# Side-chain changes in a nanobody against an HPt domain

The target is an HPt domain-containing protein from a Crocinitomicaceae bacterium.

Target sequence: MMQGNTSLVDDLVVHFVNHTPQLIDRFEVSLNAGDWNALFGATQRLMSSFRLLQQTEAIDLLNALNEQQVQIMTVTERSQLCQQLRVAVEEFA

Starting nanobody, numbered sequentially like the target: QVQLQESGGGLVQPGGSLRLSCAASGTLSSTNMHGWYRQAPGKERELVASILVAGLLVYAESVEGRFTISRDNVKNTLYLQMNSLKPEDTAMYYCRDRQTNSWGQGTQVTVSS

Here is the predicted structure of the unmutated complex.
Amino acid sequence: MMQGNTSLVDDLVVHFVNHTPQLIDRFEVSLNAGDWNALFGATQRLMSSFRLLQQTEAIDLLNALNEQQVQIMTVTERSQLCQQLRVAVEEFA
Amino acid sequence: QVQLQESGGGLVQPGGSLRLSCAASGTLSSTNMHGWYRQAPGKERELVASILVAGLLVYAESVEGRFTISRDNVKNTLYLQMNSLKPEDTAMYYCRDRQTNSWGQGTQVTVSS
């Protein structure tokens, strides 16, 4: 469908804003568990939300993650990564 | 293999400042997490500050707002600027390159009145 229904786009954006914090919670659980396979899935869902929300800094952080870095992150580093993602949602809203 | 050498430690009064340097004999990886750690007597080594993916700077809560980590890729050197020092900052400070699991020998920081 070509442009012409901004109400439908606004509804989709509201949906992602309301649900992105839950996606971050699931991302954090996977990150703290050290489970790269679960984390990869959670990352893909977050990427989709942040692309819709046009949060390029959050996208850059998620794109830079790899399994080796995740395996060696400290508790403090995991917490601050997740907080940065939450700030990105707050800045949009 | 990368070899790391810390410098800039010393004895300083509370409220003072020090700048630690970590010179590397090889290239510090821009894609790896680089960091400063410290170990006080009788305690485990803890993260003080690190440069994480995409350049995100991470600090231990106890040093937030007082310490600044930075990197100079031209000089191949990692820095830790330490301001408003407190007695609880007394420790041996180490730099680390996590990709090679390389540690420096450490530099002592003593904050004493």

All structures and binding changes here come from computer predictions, not laboratory measurements.

## p.Ala54Leu and p.Arg98Ile

In the nanobody's CDR2, Ala54 rests against target Asp60 and Leu61. In CDR3, Arg98 forms a salt bridge with target Glu77 and a hydrogen bond to the Ile72 backbone.

The mutant ranks worse than the starting design, with no reliable pose. Isoleucine can make neither of arginine's polar interactions, and leucine may crowd position 54, so either change could be responsible.

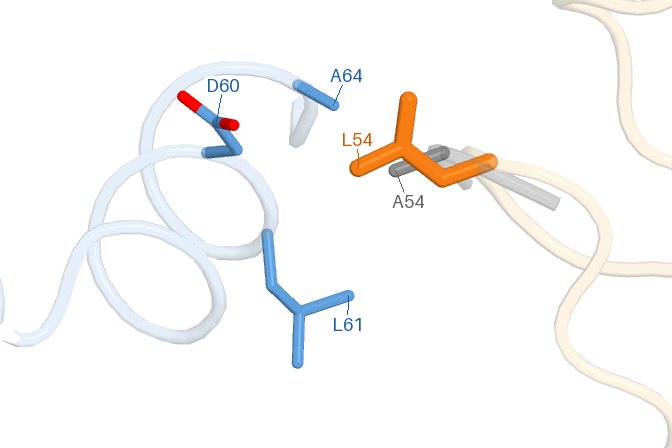
The p.Ala54Leu change near target Asp60, Leu61 and Ala64, with the old side chain gray, the new one orange and target residues blue. Throughout, dashed lines are the polar contacts of just the one model drawn; the discussion ignores those that don't recur across predictions.

## p.Met33Val and p.Leu56His

Nanobody Met33, in CDR1, touches target Ile72, while Leu56, in CDR2, lies against target Leu61, Leu81 and Gln84.

This is a far poorer predicted binder, and its placement is uncertain. Valine has less reach than methionine, and polar histidine may be ill suited to a surface lined with leucines.

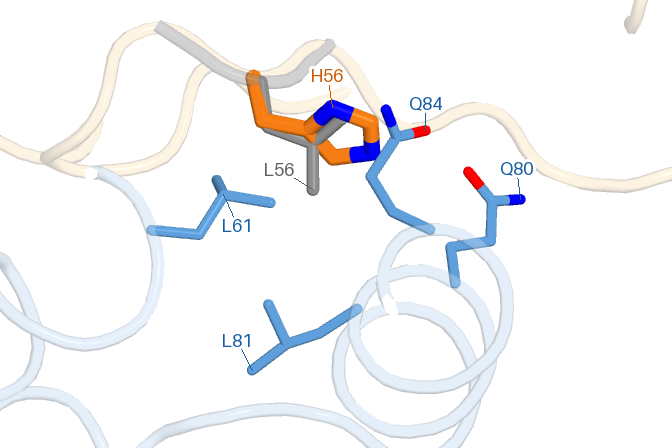
The p.Leu56His change, laid onto the earlier pose, with target Leu61, Gln80, Leu81 and Gln84.

## p.Asn32Arg and p.Leu56Phe

Nanobody Asn32, in CDR1, only grazes target Gln69. Leu56 again starts from its contacts with target Leu61, Leu81 and Gln84.

Together the changes are expected to hurt. One adds a long, charged side chain and the other an aromatic ring, but no dependable pose shows how either fits. The starting sequence remains the working design.

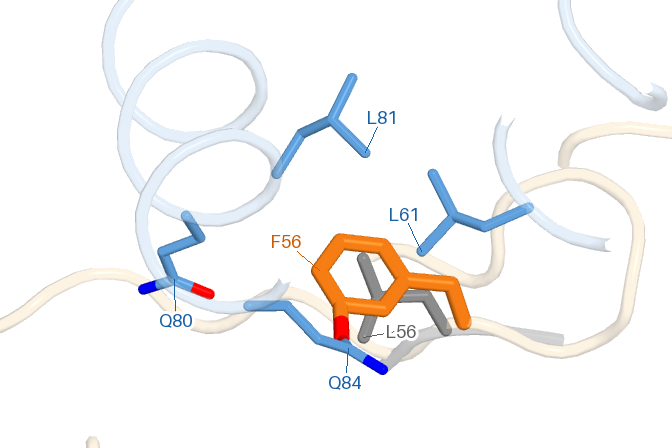
The p.Leu56Phe change beside target Leu61, Gln80, Leu81 and Gln84.

## p.Leu52Phe and p.Val58Leu

Both positions belong to CDR2. Leu52 meets target Met73 and Glu77, and Val58 sits against target Thr76, Glu77 and Gln80.

The mutant ranks worse and cannot be placed with confidence. Both replacements stay hydrophobic but add bulk, perhaps more than the surface around Glu77 can accommodate.

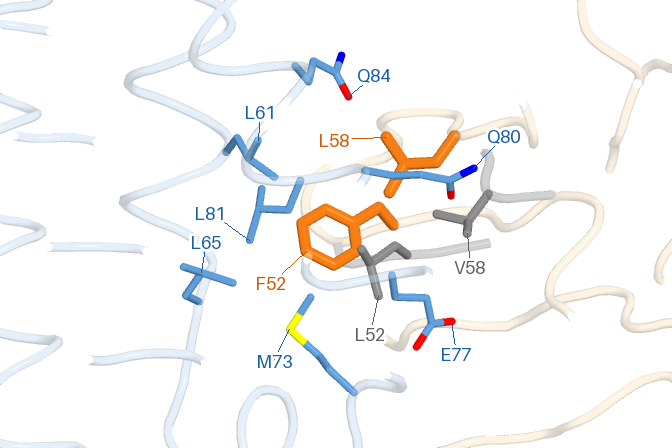
The p.Leu52Phe and p.Val58Leu changes among target residues including Met73, Glu77 and Gln80.

## p.Arg98Tyr

This single change replaces the CDR3 arginine that pairs with target Glu77 and hydrogen bonds to the Ile72 backbone.

The mutant is a better predicted binder and becomes the working design. Tyr98 hydrogen bonds to Glu77 and packs against target Gln69, Ile72 and Glu77. Its broad ring and polar tip apparently more than compensate for the salt bridge.

Other nanobody contacts shift too. Arg96 and Asn101 now meet Ile72, while Met33 leaves it and gains a backbone hydrogen bond to Gln69. Leu52 loses target Met73, and Tyr59 loses its backbone hydrogen bond to target Gln80.

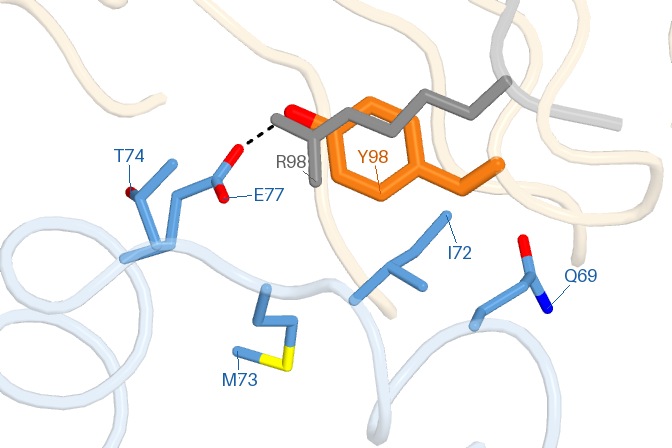
The p.Arg98Tyr change with target Gln69, Ile72, Met73, Thr74 and Glu77.

## p.Val53Thr and p.Leu56Phe

In the working design's CDR2, Val53 touches target Leu61, Ala64 and Leu65, and Leu56 touches target Leu81 and Gln84.

The pair ranks better, and both changes are carried forward. Threonine, similar to valine in shape, keeps the Ala64 and Leu65 contacts and hydrogen bonds to the Leu61 backbone. Phe56 spans target Leu61, Gln80 and Gln84. Nanobody Ala54 picks up target Asp60, and Tyr59 recovers its bond to Gln80.

Either change could supply the gain. Since p.Leu56Phe also appeared in a poorer mutant, its partner change or the surrounding sequence evidently matters.

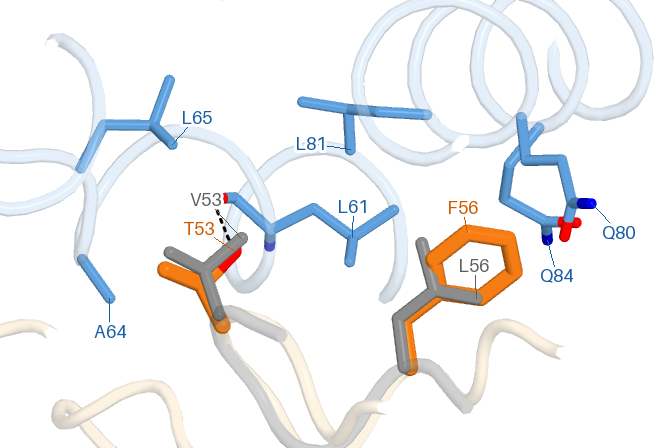
The p.Val53Thr and p.Leu56Phe changes with target Leu61, Ala64, Leu65, Gln80, Leu81 and Gln84.

## p.Arg96Tyr

Nanobody Arg96, in CDR3, packs against target Ile72.

Tyrosine here makes a much poorer predicted binder, with no trustworthy pose. A rigid ring may not fit where the flexible arginine chain does, even though the same substitution is favorable at position 98.

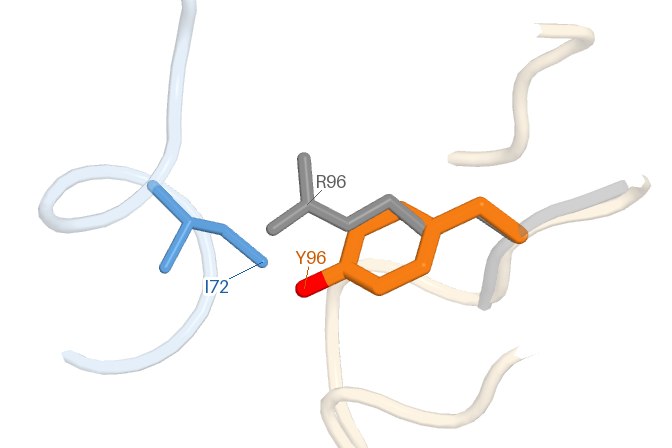
The p.Arg96Tyr change, laid onto the earlier pose, beside target Ile72.

## p.Thr53Pro and p.Tyr98Glu

Nanobody Thr53 hydrogen bonds to the target's Leu61 backbone and touches Ala64 and Leu65. Tyr98 covers target Gln69 and Ile72 and bonds to Glu77.

The mutant ranks far worse, and its binding mode is unresolved. Glutamate would bring a negative charge close to Glu77, while proline removes a hydroxyl and constrains the CDR2 backbone. Either could disrupt the fit.

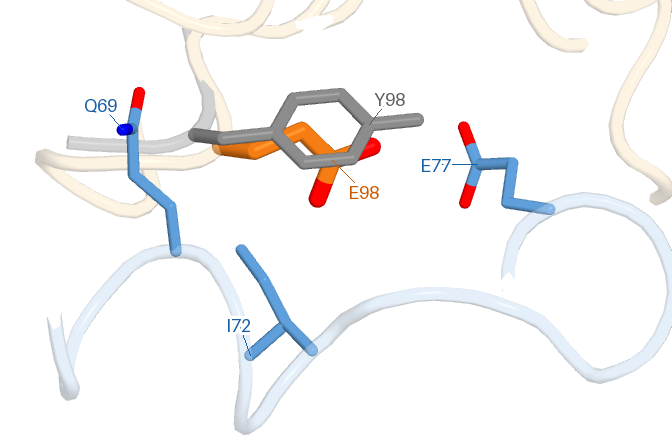
The p.Tyr98Glu change, laid onto the earlier pose, with target Gln69, Ile72 and Glu77.

## p.Leu52Ile and p.Gln99Lys

Nanobody Leu52 lies against target Glu77. In CDR3, Gln99 hydrogen bonds to target Asn66 and rests on Gln69.

Predicted binding is essentially unchanged, so the working design stands. Ile52 touches target Leu61 instead of Glu77, and Lys99 merely brushes target Gln68 and Gln69. Nanobody Thr53 loses its Leu61 hydrogen bond and Ala64 contact, and Ala54 leaves Asp60. Gains and losses may cancel, or these contacts may matter little.

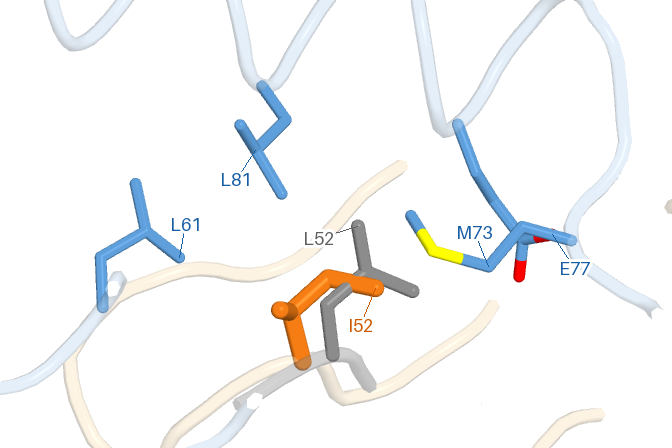
The p.Leu52Ile change with target Leu61, Met73, Glu77 and Leu81.

## p.Tyr59His and p.Tyr98Leu

Tyr59, in CDR2, makes a backbone hydrogen bond to target Gln80. Tyr98 contacts target Gln69, Ile72 and Glu77.

These changes are expected to hurt considerably, and no convincing pose emerges. Histidine could in principle keep a backbone bond, whereas leucine cannot replace the hydrogen bond to Glu77. Position 98 is thus the likelier cause, though it is not tested alone.

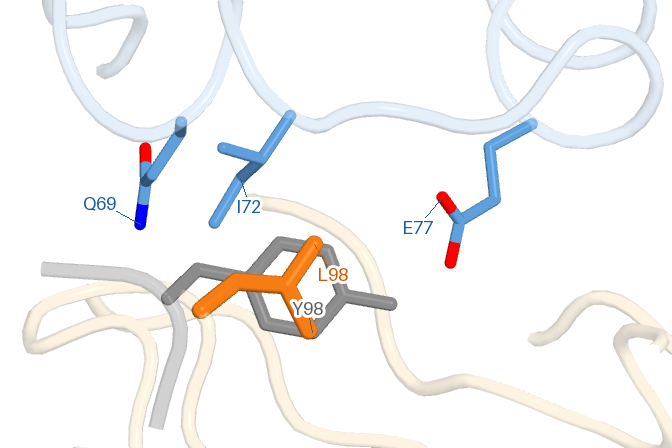
The p.Tyr98Leu change near target Gln69, Ile72 and Glu77.

## p.Met33Gln and p.Ala54Met

Nanobody Met33 now touches target Gln69 and Met73, with a backbone hydrogen bond to Gln69. Ala54 sits against target Asp60 and Leu61.

The result is a far poorer predicted binder whose orientation is uncertain. Glutamine makes a hydrophobic contact more polar, and methionine may be too large for position 54, as leucine may have been.

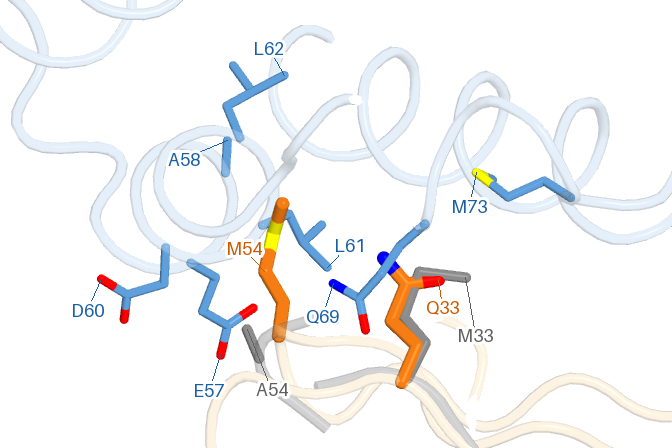
The p.Met33Gln and p.Ala54Met changes, laid onto the earlier pose, with target residues including Asp60, Leu61, Gln69 and Met73.

## p.Leu28Ile and p.Leu52Ile

Leu28, in CDR1, has no consistent contact with the target, while Leu52, in CDR2, touches target Glu77.

This mutant ranks better and becomes the working design. Ile28 still makes no consistent contact, but Ile52 reaches both target Leu61 and Glu77, and nanobody Gln99 gains a backbone hydrogen bond to target Gln69. Thr53 again loses its Leu61 hydrogen bond and Ala64 contact, and Ala54 leaves Asp60.

Isoleucine's branching may suit the space at position 52. However, that change gave no net gain alongside p.Gln99Lys, and an indirect effect of Ile28 remains possible.

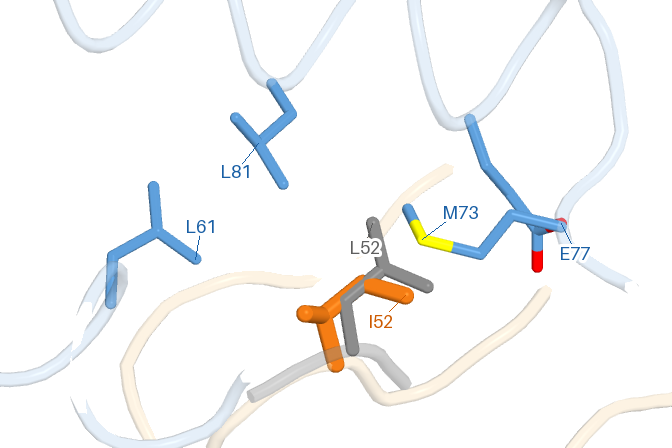
The p.Leu52Ile change beside target Leu61, Met73, Glu77 and Leu81.

## p.Arg96Met

Nanobody Arg96, which rests on target Ile72, is replaced by another long, flexible residue.

The change is expected to hurt. Met96 still packs against Ile72, so the contacts do not explain the decline. With tyrosine also unfavorable, arginine's charged end may contribute something beyond packing.

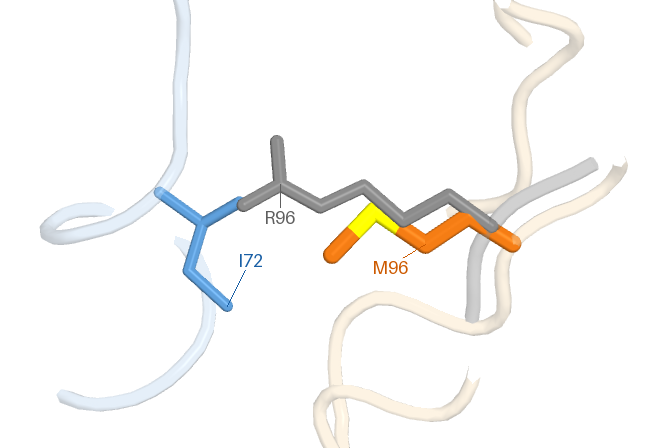
The p.Arg96Met change beside target Ile72.

## p.Ile52Leu and p.Phe56Ser

Nanobody Ile52 touches target Leu61 and Glu77. Phe56 now spreads across target Leu61, Gln80, Leu81 and Gln84.

The mutant ranks far worse and lacks a dependable pose. Earlier working designs accommodate Leu52, so suspicion falls mainly on serine, which is too small and polar to cover the target's leucines.

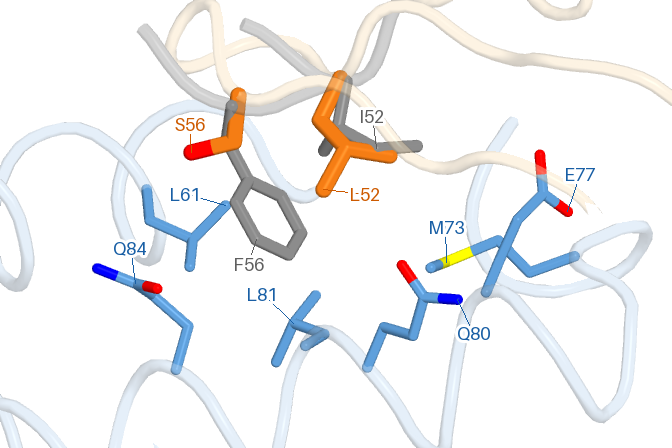
The p.Ile52Leu and p.Phe56Ser changes, laid onto the earlier pose, with target residues including Leu61, Glu77 and Leu81.

## p.Asn32His

Nanobody Asn32 makes only glancing contact with target Gln69.

Histidine leaves the ranking about level and is not retained. It too just skims Gln69, although nanobody Thr31 gains a backbone hydrogen bond to that residue. Neither side chain seems to contribute much directly.

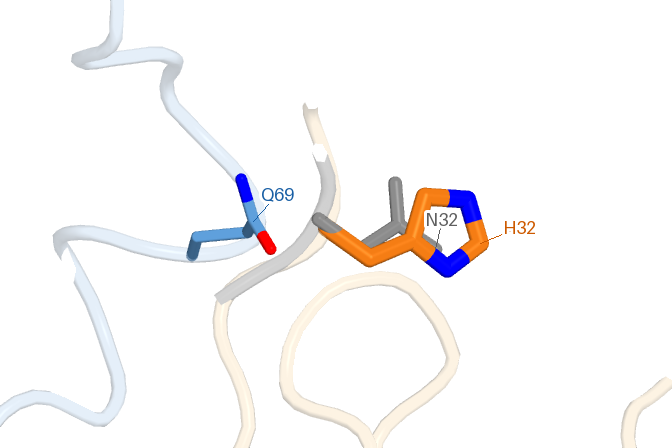
The p.Asn32His change near target Gln69.

## p.Asn32Arg and p.Ser50Ile

Nanobody Asn32 lies at the margin of target Gln69, while Ser50, in CDR2, hydrogen bonds to target Glu77.

Together they give a much poorer predicted binder that cannot be reliably positioned. Isoleucine removes a hydroxyl and puts hydrophobic bulk beside a carboxylate. Arg32 may share responsibility, since both mutants carrying it rank worse.

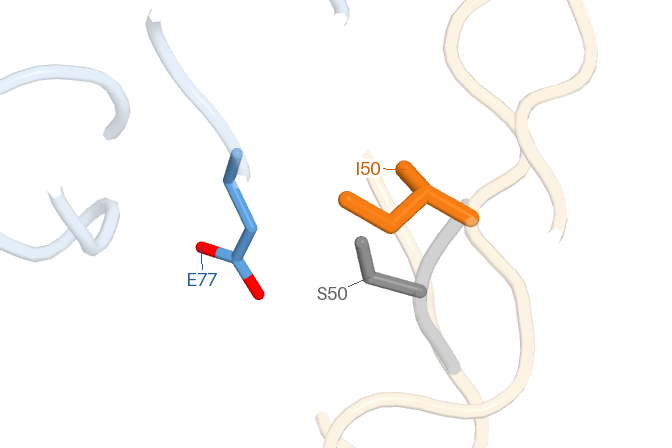
The p.Ser50Ile change beside target Glu77.

## p.Phe56Tyr

This change adds a hydroxyl to the CDR2 ring that covers target Leu61, Gln80, Leu81 and Gln84.

The mutant ranks worse, so Phe56 stays. Tyr56 gains a hydrogen bond to the Gln80 backbone and keeps the other contacts except Leu81, while nanobody Ile52 loses target Glu77. The new bond apparently does not repay the lost packing.

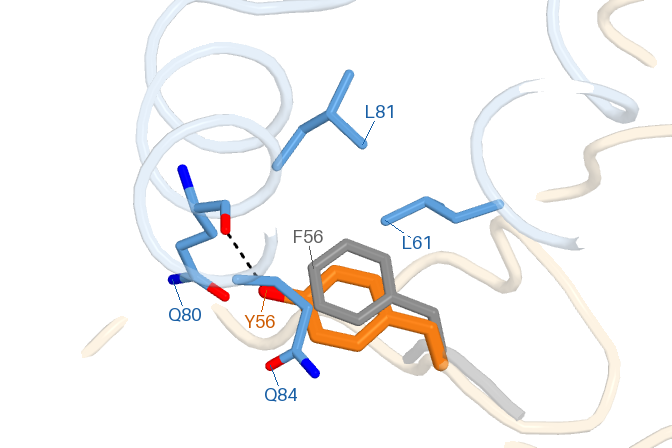
The p.Phe56Tyr change with target Leu61, Gln80, Leu81 and Gln84.

## The resulting design

The best design carries p.Leu28Ile, p.Leu52Ile, p.Val53Thr, p.Leu56Phe and p.Arg98Tyr. It ranks far better than the starting nanobody and has a confidently predicted interface.

Final sequence: QVQLQESGGGLVQPGGSLRLSCAASGTISSTNMHGWYRQAPGKERELVASIITAGFLVYAESVEGRFTISRDNVKNTLYLQMNSLKPEDTAMYYCRDYQTNSWGQGTQVTVSS

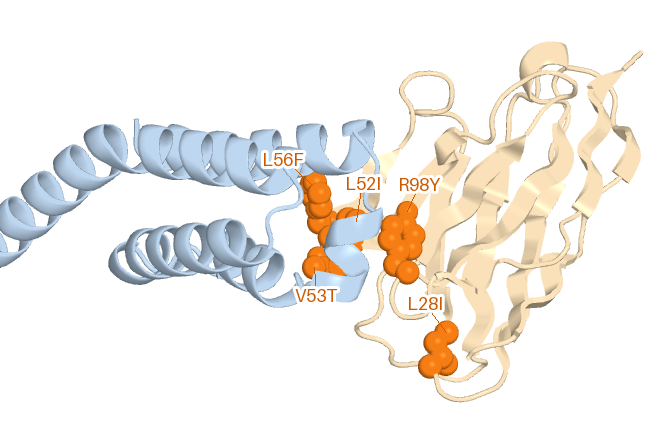
The final complex, with the target pale blue, the nanobody pale orange and side chains that differ from the start as orange spheres.

## What the target wants from a binder

The predictions favor hydrogen-bond donors around target Glu77, supplied by nanobody Ser50 and Tyr98. Tyrosine is preferred to arginine at 98, probably because it also covers target Gln69 and Ile72. Arginine is favored at 96, beside Ile72. Nanobody Met33 and Gln99 hold Gln69, and Gln99 also bonds to target Asn66.

On the helical surface formed by target Leu61, Gln80, Leu81 and Gln84, the predictions favor a hydrophobic side chain at nanobody position 56, with phenylalanine preferred to tyrosine. Compact Ile52, Thr53 and Val58 pack nearby, and the Tyr59 backbone bonds to Gln80. Framework Tyr37 meets target Thr74, and framework Leu47 meets target Thr76 and Glu77.

Single changes argue against tyrosine or methionine at 96 and tyrosine at 56. Paired changes suggest, less firmly, avoiding histidine or serine at 56, aliphatic or acidic residues at 98, isoleucine at 50, proline at 53, arginine at 32, valine or glutamine at 33, and extra bulk at 52, 54 or 58.